How can a binder cover exposed aromatic rings while also satisfying the charged side chains beside them? That is the problem posed by this site on an AraC family transcriptional regulator from Bacillales, where phenylalanines lie among aspartates and an arginine, across strands and loops. The binder is a nanobody with three binding loops, CDR1 to CDR3. All structures and binding changes described here are computational predictions, not experimental observations.

Target sequence: MIDSSNFATMMQQFKADKFIGKRMRLSCFLKTKDVDTFSGMWMRVDNAFDDVLQFDNMSNRPIKGTTQWNRYTIVLDVPSESSVISFGVILTGQGIIWADQFRFEEVDKNVATTNLEIQTELLDEPVNLSFEEEIS

Starting nanobody: EVQLVESGGGLVQAGGSLRLSCAASGFSFDIKSMTWYRQAPGKEREWVAAISKDGDTAYADSVKGRFTISRDNSKNTVYLQMNSLKPEDTAVYYCNVKLRDERGGTVAYWGQGTQVTVSS

Co-folded model of the target and the binder:
């Protein structure tokens, strides 16, 4: 059970080595109560340099309000340069989320991925947080 | 608050050397990869070199054999040793870190940059 007023996550990470070249499905049962902003399951695949290669946080299908137990899935590829796979459950804002029966299994390439567009900032981060703004 | 402060740039003759530093704070430096980028006038920002939390390194082809990235976790600092500099290396050099945002995605943080000018 994850209960938070702002942001909370449960997370596990493991090496990608045994899964390279495979399409992997992460699934679990989720149940919610009074979720007002955003909740869901998430998964990402990173290379050794913290670059995201595959990612899904259910932001296009967020779980809100009060829901009964339902099974949710994420399907991502594990490219050859993968180093770390991470997954978990996220709750933003108010509410409660329960998770049970995680499964992580290889699926056929005919199963569609659920990968979301990655917000990798190669160009434009307008906020300079190095604290060297030209104040004056 | 995340801060990245680059230093060590300057004017140098072709064939010369410079060592850039990036002092970092506001995050767990020892478990994150650090990256150098550069941007020449009128061009897109380009990746230069990266170092993982475990010390593995990668370099752009244009700088291999001339640049060395390193880190000192006791000082929360990443370095770029630049040797055999060429006029083509003239650019603003930026330090970068990628952190997880509140929804599991990624937010990139950049320093203000340090100017490197290589004269012929």
């Amino acid at each position: 059970m994850i209960d938070s007023s702002n942001f909370a996550t449960m997370m596990q990470q493991f090496k990608a080595d045994k899964f390279i070249g495979k399409r992997m499905r992460l699934s679990c049962f989720l149940k919610t109560k009074d979720v007002d902003t955003f909740s869901g399951m998430w998964m990402r695949v990173d290379n050794a340099f913290d670059d995201v290669l595959q990612f899904d946080n259910m932001s296009n299908r967020p779980i809100k309000g009060t829901t009964q137990w339902n099974r949710y899935t994420i399907v991502l590829d594990v490219p050859s340069e993968s180093s770390v796979i991470s997954f978990g459950v996220i709750l933003t804002g108010q509410g409660i989320i329960w998770a049970d029966q995680f499964r992580f299994e290889e699926v056929d390439k005919n199963v569609a991925t659920t990968n979301l567009e990655i917000q990798t900032e190669l160009l434009d981060e307008p906020v300079n947080l190095s604290f060297e703004e030209e104040i004056s | 608050e995340v801060q990245l402060v680059e230093s060590g740039g300057g004017l140098v003759q072709a064939g010369g050397s410079l060592r850039l530093s990036c002092a970092a704070s506001g995050f767990s430096f020892d478990i994150k990869s650090m990256t150098w980028y550069r941007q020449a006038p009128g061009k897109e920002r380009e990746w230069v070199a990266a170092i993982s939390k475990d010390g593995d390194t990668a370099y752009a082809d244009s700088v291999k054999g001339r640049f060395t990235i390193s880190r000192d976790n006791s000082k929360n600092t990443v370095y770029l040793q630049m040797n055999s500099l060429k006029p083509e290396d003239t650019a603003v050099y930026y330090c970068n870190v990628k952190l997880r945002d509140e929804r599991g995605g990624t937010v990139a943080y950049w320093g203000q940059g340090t100017q490197v000018t290589v004269s012929s």

Numbering is sequential along each chain, not by an antibody scheme. Each variant is made from, and compared with, the best design so far, called the parent.

## Variant 1

What does S33A do in CDR1?

Prediction: The substitution is computed to be favorable and is carried forward. Ala33 gives up the serine's hydrogen bonds to target Ala48 and Asp50, but still rests against target Phe49 and Asp50 and keeps its backbone hydrogen bond to the latter. A methyl group may be cheaper to bury beside the ring than a hydroxyl.

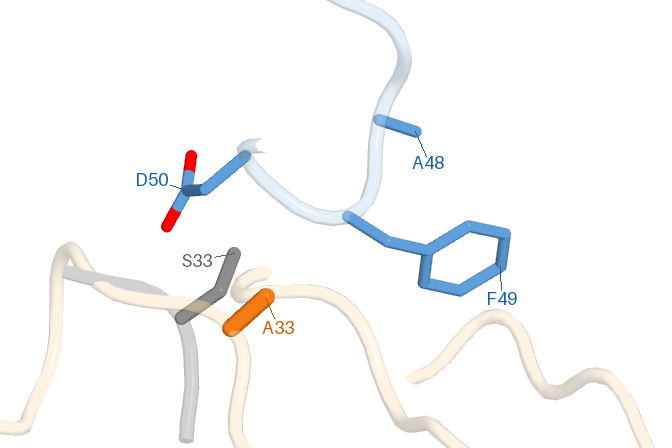
S33A beside target Ala48, Phe49 and Asp50, with the old side chain gray, the new one orange and target residues blue. Throughout, dashed lines are the polar contacts of just the one model drawn; the discussion ignores those that don't recur across predictions.

## Variant 2

How does A50L fare in CDR2?

Prediction: It is computed to be strongly unfavorable. The parent's Ala50 lies against target Phe49, and with leucine no reliable binding arrangement emerges. There is probably too little room for the larger side chain.

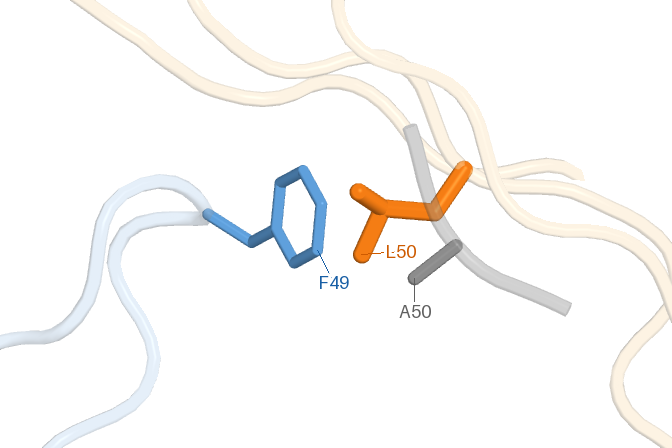
A50L beside target Phe49.

## Variant 3

What if I51T and S52D in CDR2 accompany G104L and Y109F in CDR3?

Prediction: The set is computed to be strongly unfavorable, leaving no credible complex. In the parent, Ser52 touches target Ala48 and Phe49, and the Gly104 backbone hydrogen-bonds to target Arg44. A buried carboxylate or a crowded loop could be responsible, but neither is tested alone.

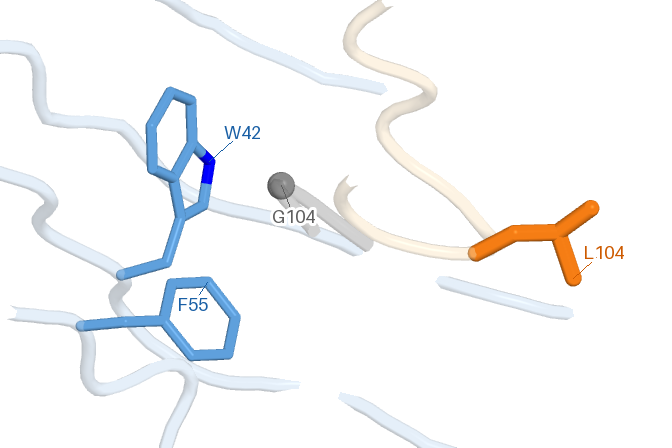
G104L near target Trp42 and Phe55, with the variant laid onto the parent's pose.

## Variant 4

What follows from D56V, T57D and A58V in CDR2, plus K98M in CDR3?

Prediction: Together they are computed to be highly unfavorable, and the binder cannot be placed reliably. Methionine cannot reproduce the salt bridge from Lys98 to target Asp51, and Val58 may crowd target Phe49.

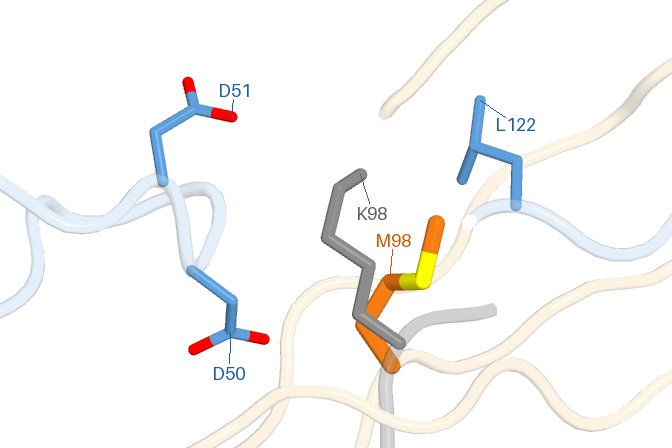
K98M with target Asp50, Asp51 and Leu122.

## Variant 5

How does A33G combine with G104L?

Prediction: The pair is computed to be strongly unfavorable, with no dependable binding geometry. Gly33 lacks the methyl that lay by target Phe49, while Leu104 may distort the backbone that meets target Arg44. Variant 3 shares G104L, making it a suspect without isolating it.

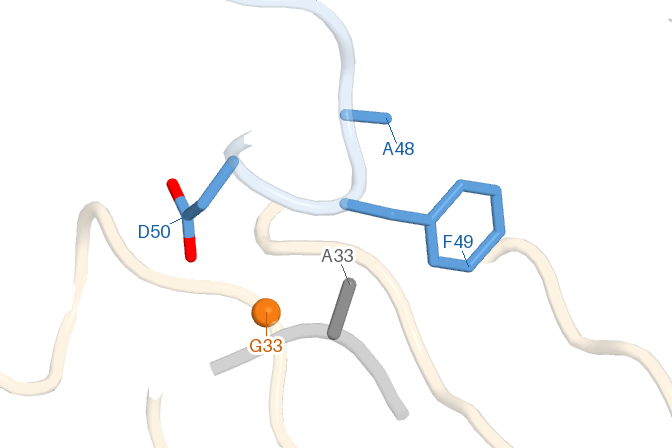
A33G beside target Ala48, Phe49 and Asp50.

## Variant 6

What comes of A50G together with R103L in CDR3?

Prediction: This combination is computed to be favorable and becomes the parent. Leu103 keeps the arginine's contact with target Phe38 and its backbone hydrogen bond to target Asn57, while Gly50 only grazes target Phe49. An uncharged side chain plausibly suits the aromatic patch, though either substitution could supply the gain.

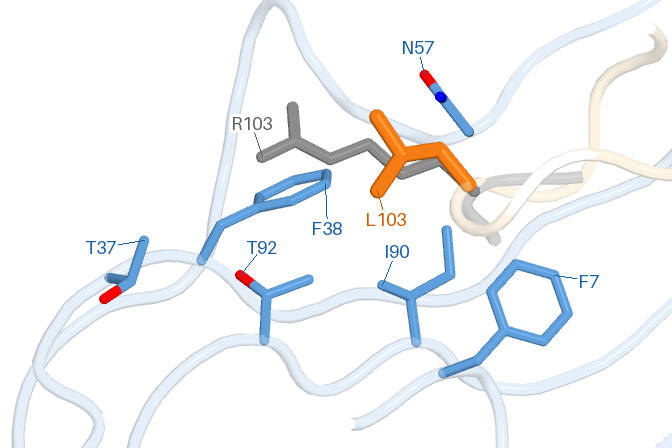
R103L among target Phe7, Thr37, Phe38, Asn57, Ile90 and Thr92.

## Variant 7

What do K98R and Y109S do at the ends of CDR3?

Prediction: They are computed to be about neutral, so the parent stays. The binder shifts, and Arg98 pairs with target Glu121 instead of Asp51, while Ser109 loses the tyrosine's contact with target Val127. One salt bridge may simply stand in for the other.

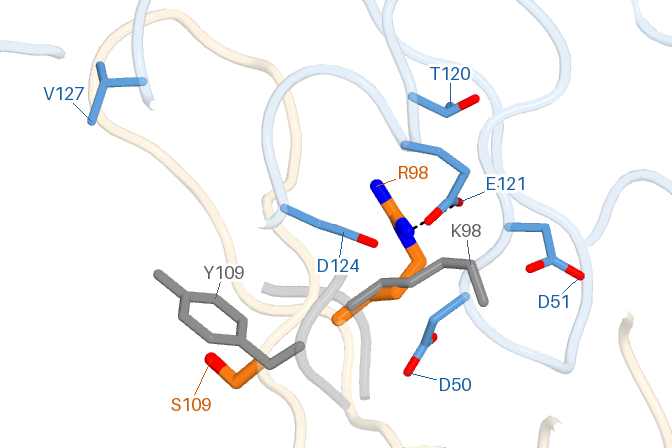
K98R and Y109S with target Asp50, Asp51, Glu121 and Val127.

## Variant 8

How does I51L affect CDR2?

Prediction: It is computed to be essentially neutral and is not kept. Either isomer only brushes target Phe49, which suggests that this side chain adds little to the interface.

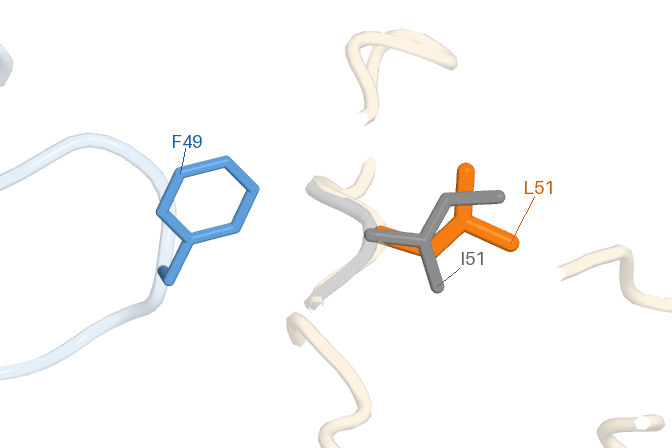
I51L near target Phe49.

## Variant 9

What happens with D56H, T57S, K98L and G105S?

Prediction: The group is computed to be strongly unfavorable, yielding no trustworthy complex. Of the replaced residues, only Lys98 engages the target closely, at Asp50 and Asp51. As in variant 4, losing its charge beside this acidic loop is a likely but unproven cause.

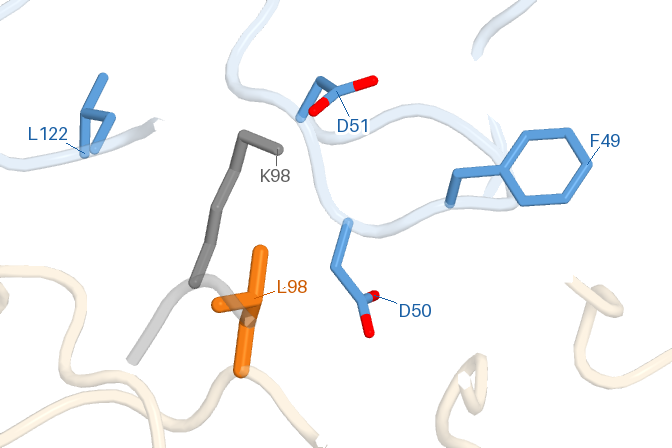
K98L with target Phe49, Asp50, Asp51 and Leu122.

## Variant 10

What does G104H do on its own?

Prediction: It is computed to be unfavorable. The backbone hydrogen bond to target Arg44 disappears, the binder moves, and His104 merely skims target Phe55 and Glu121. Along with the G104L variants, this suggests that the loop needs glycine's small size or flexibility here.

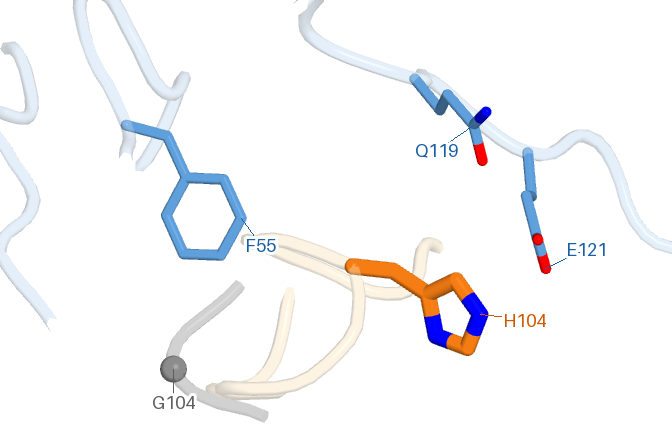
G104H near target Phe55, Gln119 and Glu121, with the parent laid onto the new pose.

## Variant 11

How do A33V and L103Y fare together?

Prediction: They are computed to be very unfavorable, and no convincing complex forms. Branched Val33 may crowd target Phe49 and Asp50, or Tyr103 may fit poorly against target Phe38. The two effects cannot be separated.

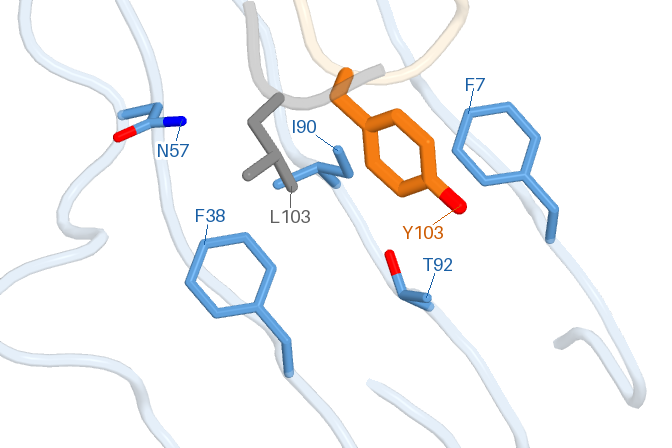
L103Y among target Phe7, Phe38, Asn57, Ile90 and Thr92.

## Variant 12

What is the effect of R100W and Y109R in CDR3?

Prediction: The result is computed to be roughly neutral, and neither is retained. Arg100 touches target Met11, whereas Trp100, in a shifted complex, also reaches target Trp42, Arg44 and Ser86. Arg109 loses the tyrosine's contact with target Val127, so gains and losses may cancel.

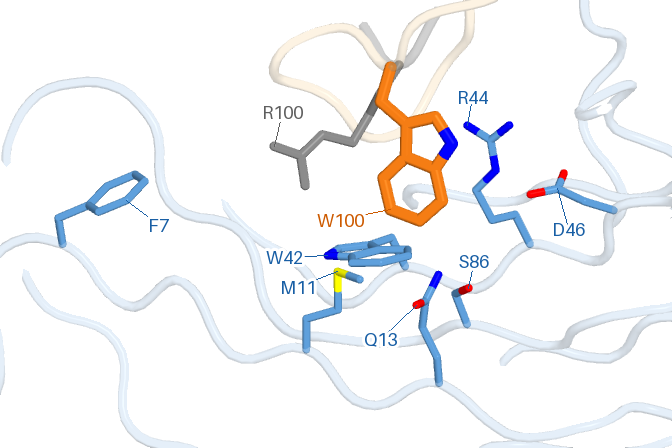
R100W with target Met11, Trp42, Arg44 and Ser86.

## Variant 13

What about E102R with T106L, also in CDR3?

Prediction: The pair is computed to be favorable, giving a new parent. Arg102 lies against target Phe7, as the glutamate did. With the binder repositioned, Leu106 keeps the threonine's contacts with target Arg44 and Val52 and adds Asp50. Fuller packing or a better charge match to this acidic target could explain the gain.

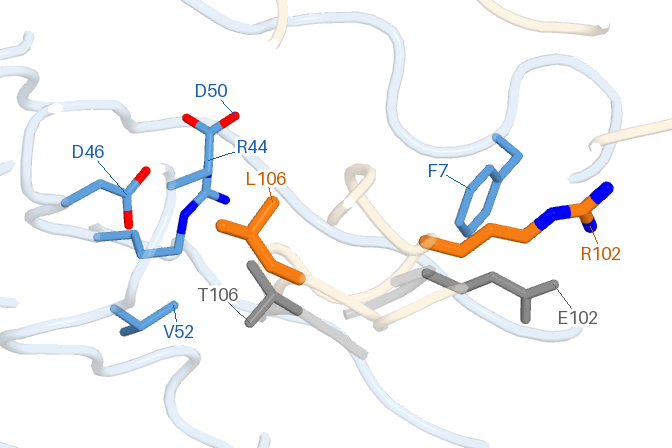
T106L and E102R with target Phe7, Arg44, Asp46, Asp50 and Val52.

## Variant 14

How does CDR3 respond to L103P and A108E?

Prediction: The change is computed to be strongly unfavorable. Pro103 leaves target Phe38 and Asn57 for Phe7, Thr9, Trp42 and Ile90. The binder's Gly104 loses its hydrogen bond to target Arg44, and its Lys32 loses a salt bridge to target Asp50. Proline, rigid and lacking an amide hydrogen, may reshape the loop, although the peripheral Glu108 could contribute.

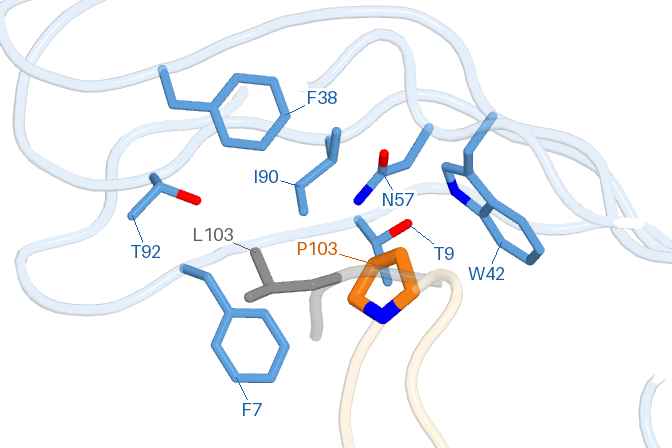
L103P among target Phe7, Thr9, Phe38, Trp42, Asn57 and Ile90.

## Variant 15

What do K32R, D56E, A58S and V107E do across the three loops?

Prediction: They are computed to be favorable, and all are carried forward. The binder shifts, with Arg32 preserving the salt bridge to target Asp50. The longer Glu56 now rests on target Phe49, Ser58 stays against that ring, and Glu107 makes no lasting contact. Better coverage of the ring may help, but no single substitution can be credited.

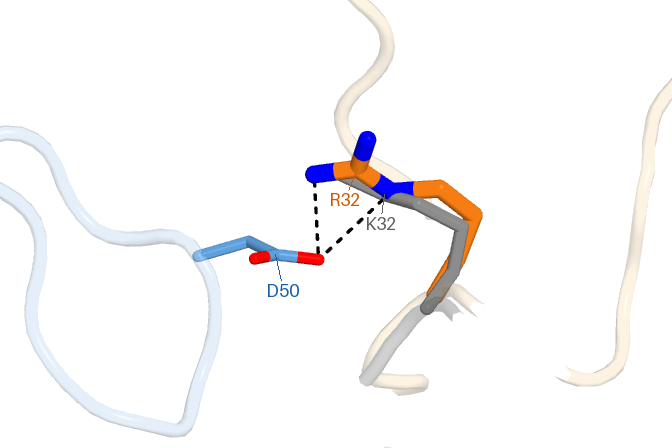
K32R beside target Asp50.

## Variant 16

What does G55D do in CDR2?

Prediction: It is computed to be about neutral and is set aside. Although the binder moves, neither residue holds a contact with the target, so the added charge probably faces solvent.

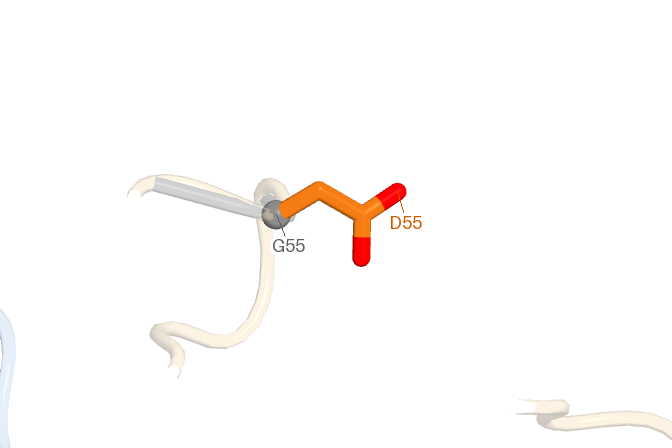
G55D, with the parent laid onto the new pose and no target residue close enough to draw.

## Variant 17

How do I51Y, E56M, T57V and R102Y act together?

Prediction: This set is computed to be unfavorable. The parent's Arg102 touches target Phe7 and shares a backbone-to-backbone hydrogen bond with target Ala8. In the shifted complex, Tyr102 trades both for contact with target Thr92. That loss may outweigh the new contact between Met56 and target Ala48.

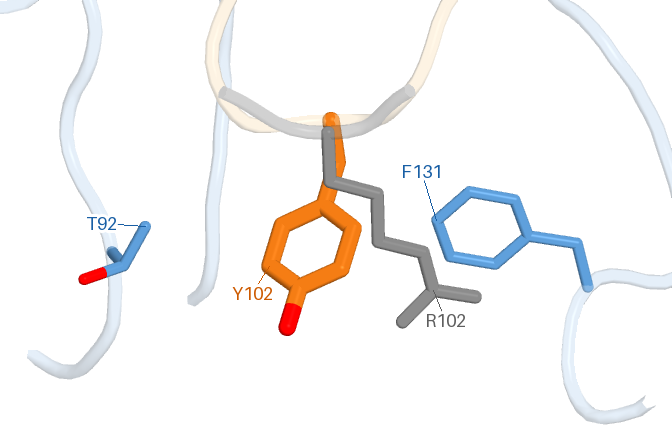
R102Y near target Thr92 and Phe131, with the parent laid onto the new pose.

## Variant 18

What does S28T do in CDR1?

Prediction: It is computed to be roughly neutral, and the parent stands. The binder shifts, but neither side chain engages the target steadily, so the extra methyl presumably has little to act on.

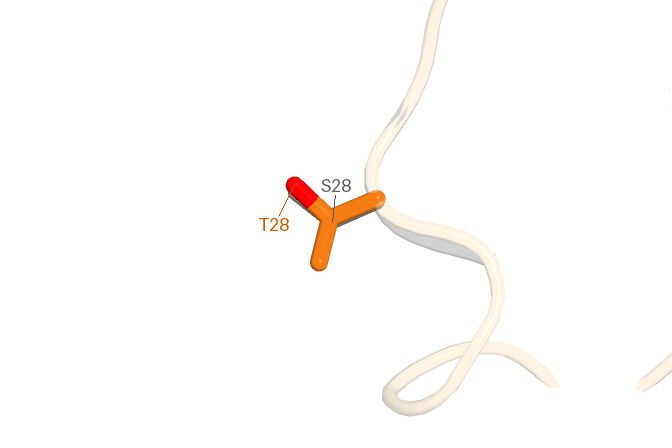
S28T, with the parent laid onto the new pose and no target residue close enough to draw.

## What does this target want from a binder?

The best design is variant 15, predicted to bind far better than the starting nanobody. It carries K32R, S33A, A50G, D56E, A58S, E102R, R103L, T106L and V107E.

Final sequence: EVQLVESGGGLVQAGGSLRLSCAASGFSFDIRAMTWYRQAPGKEREWVAGISKDGETSYADSVKGRFTISRDNSKNTVYLQMNSLKPEDTAVYYCNVKLRDRLGGLEAYWGQGTQVTVSS

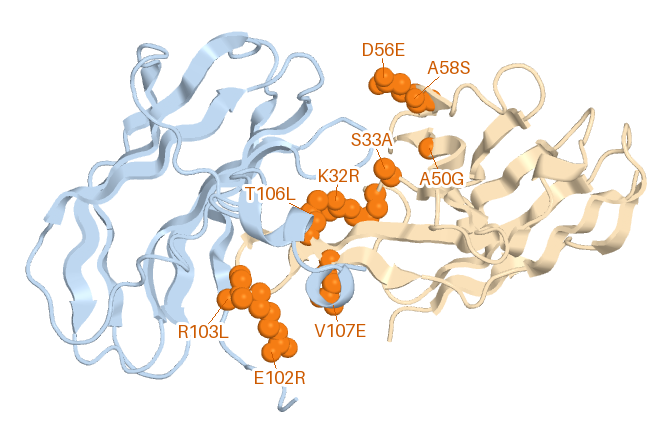
The final complex, with the target pale blue, the binder pale orange and side chains that differ from the start as orange spheres.

The predictions favor a close fit around target Phe49, with small residues at binder positions 33 and 50 and further contact from Ser52, Glu56 and Ser58. They also favor positive charges facing target Asp50 and Asp51, supplied by the binder's Arg32 and Lys98.

In CDR3, the favored arrangement puts Arg102 on target Phe7, Leu103 on target Phe38 and Leu106 against target Arg44 and Val52. Backbone hydrogen bonds run from binder positions 102, 103 and 104 to target Ala8, Asn57 and Arg44, so loop shape appears to matter alongside side-chain chemistry.

The clearest things to avoid are bulk at binder position 50 and replacement of Gly104. Combined substitutions also caution, less directly, against removing the charge at 98, placing glycine or valine at 33, and placing proline or tyrosine at 103.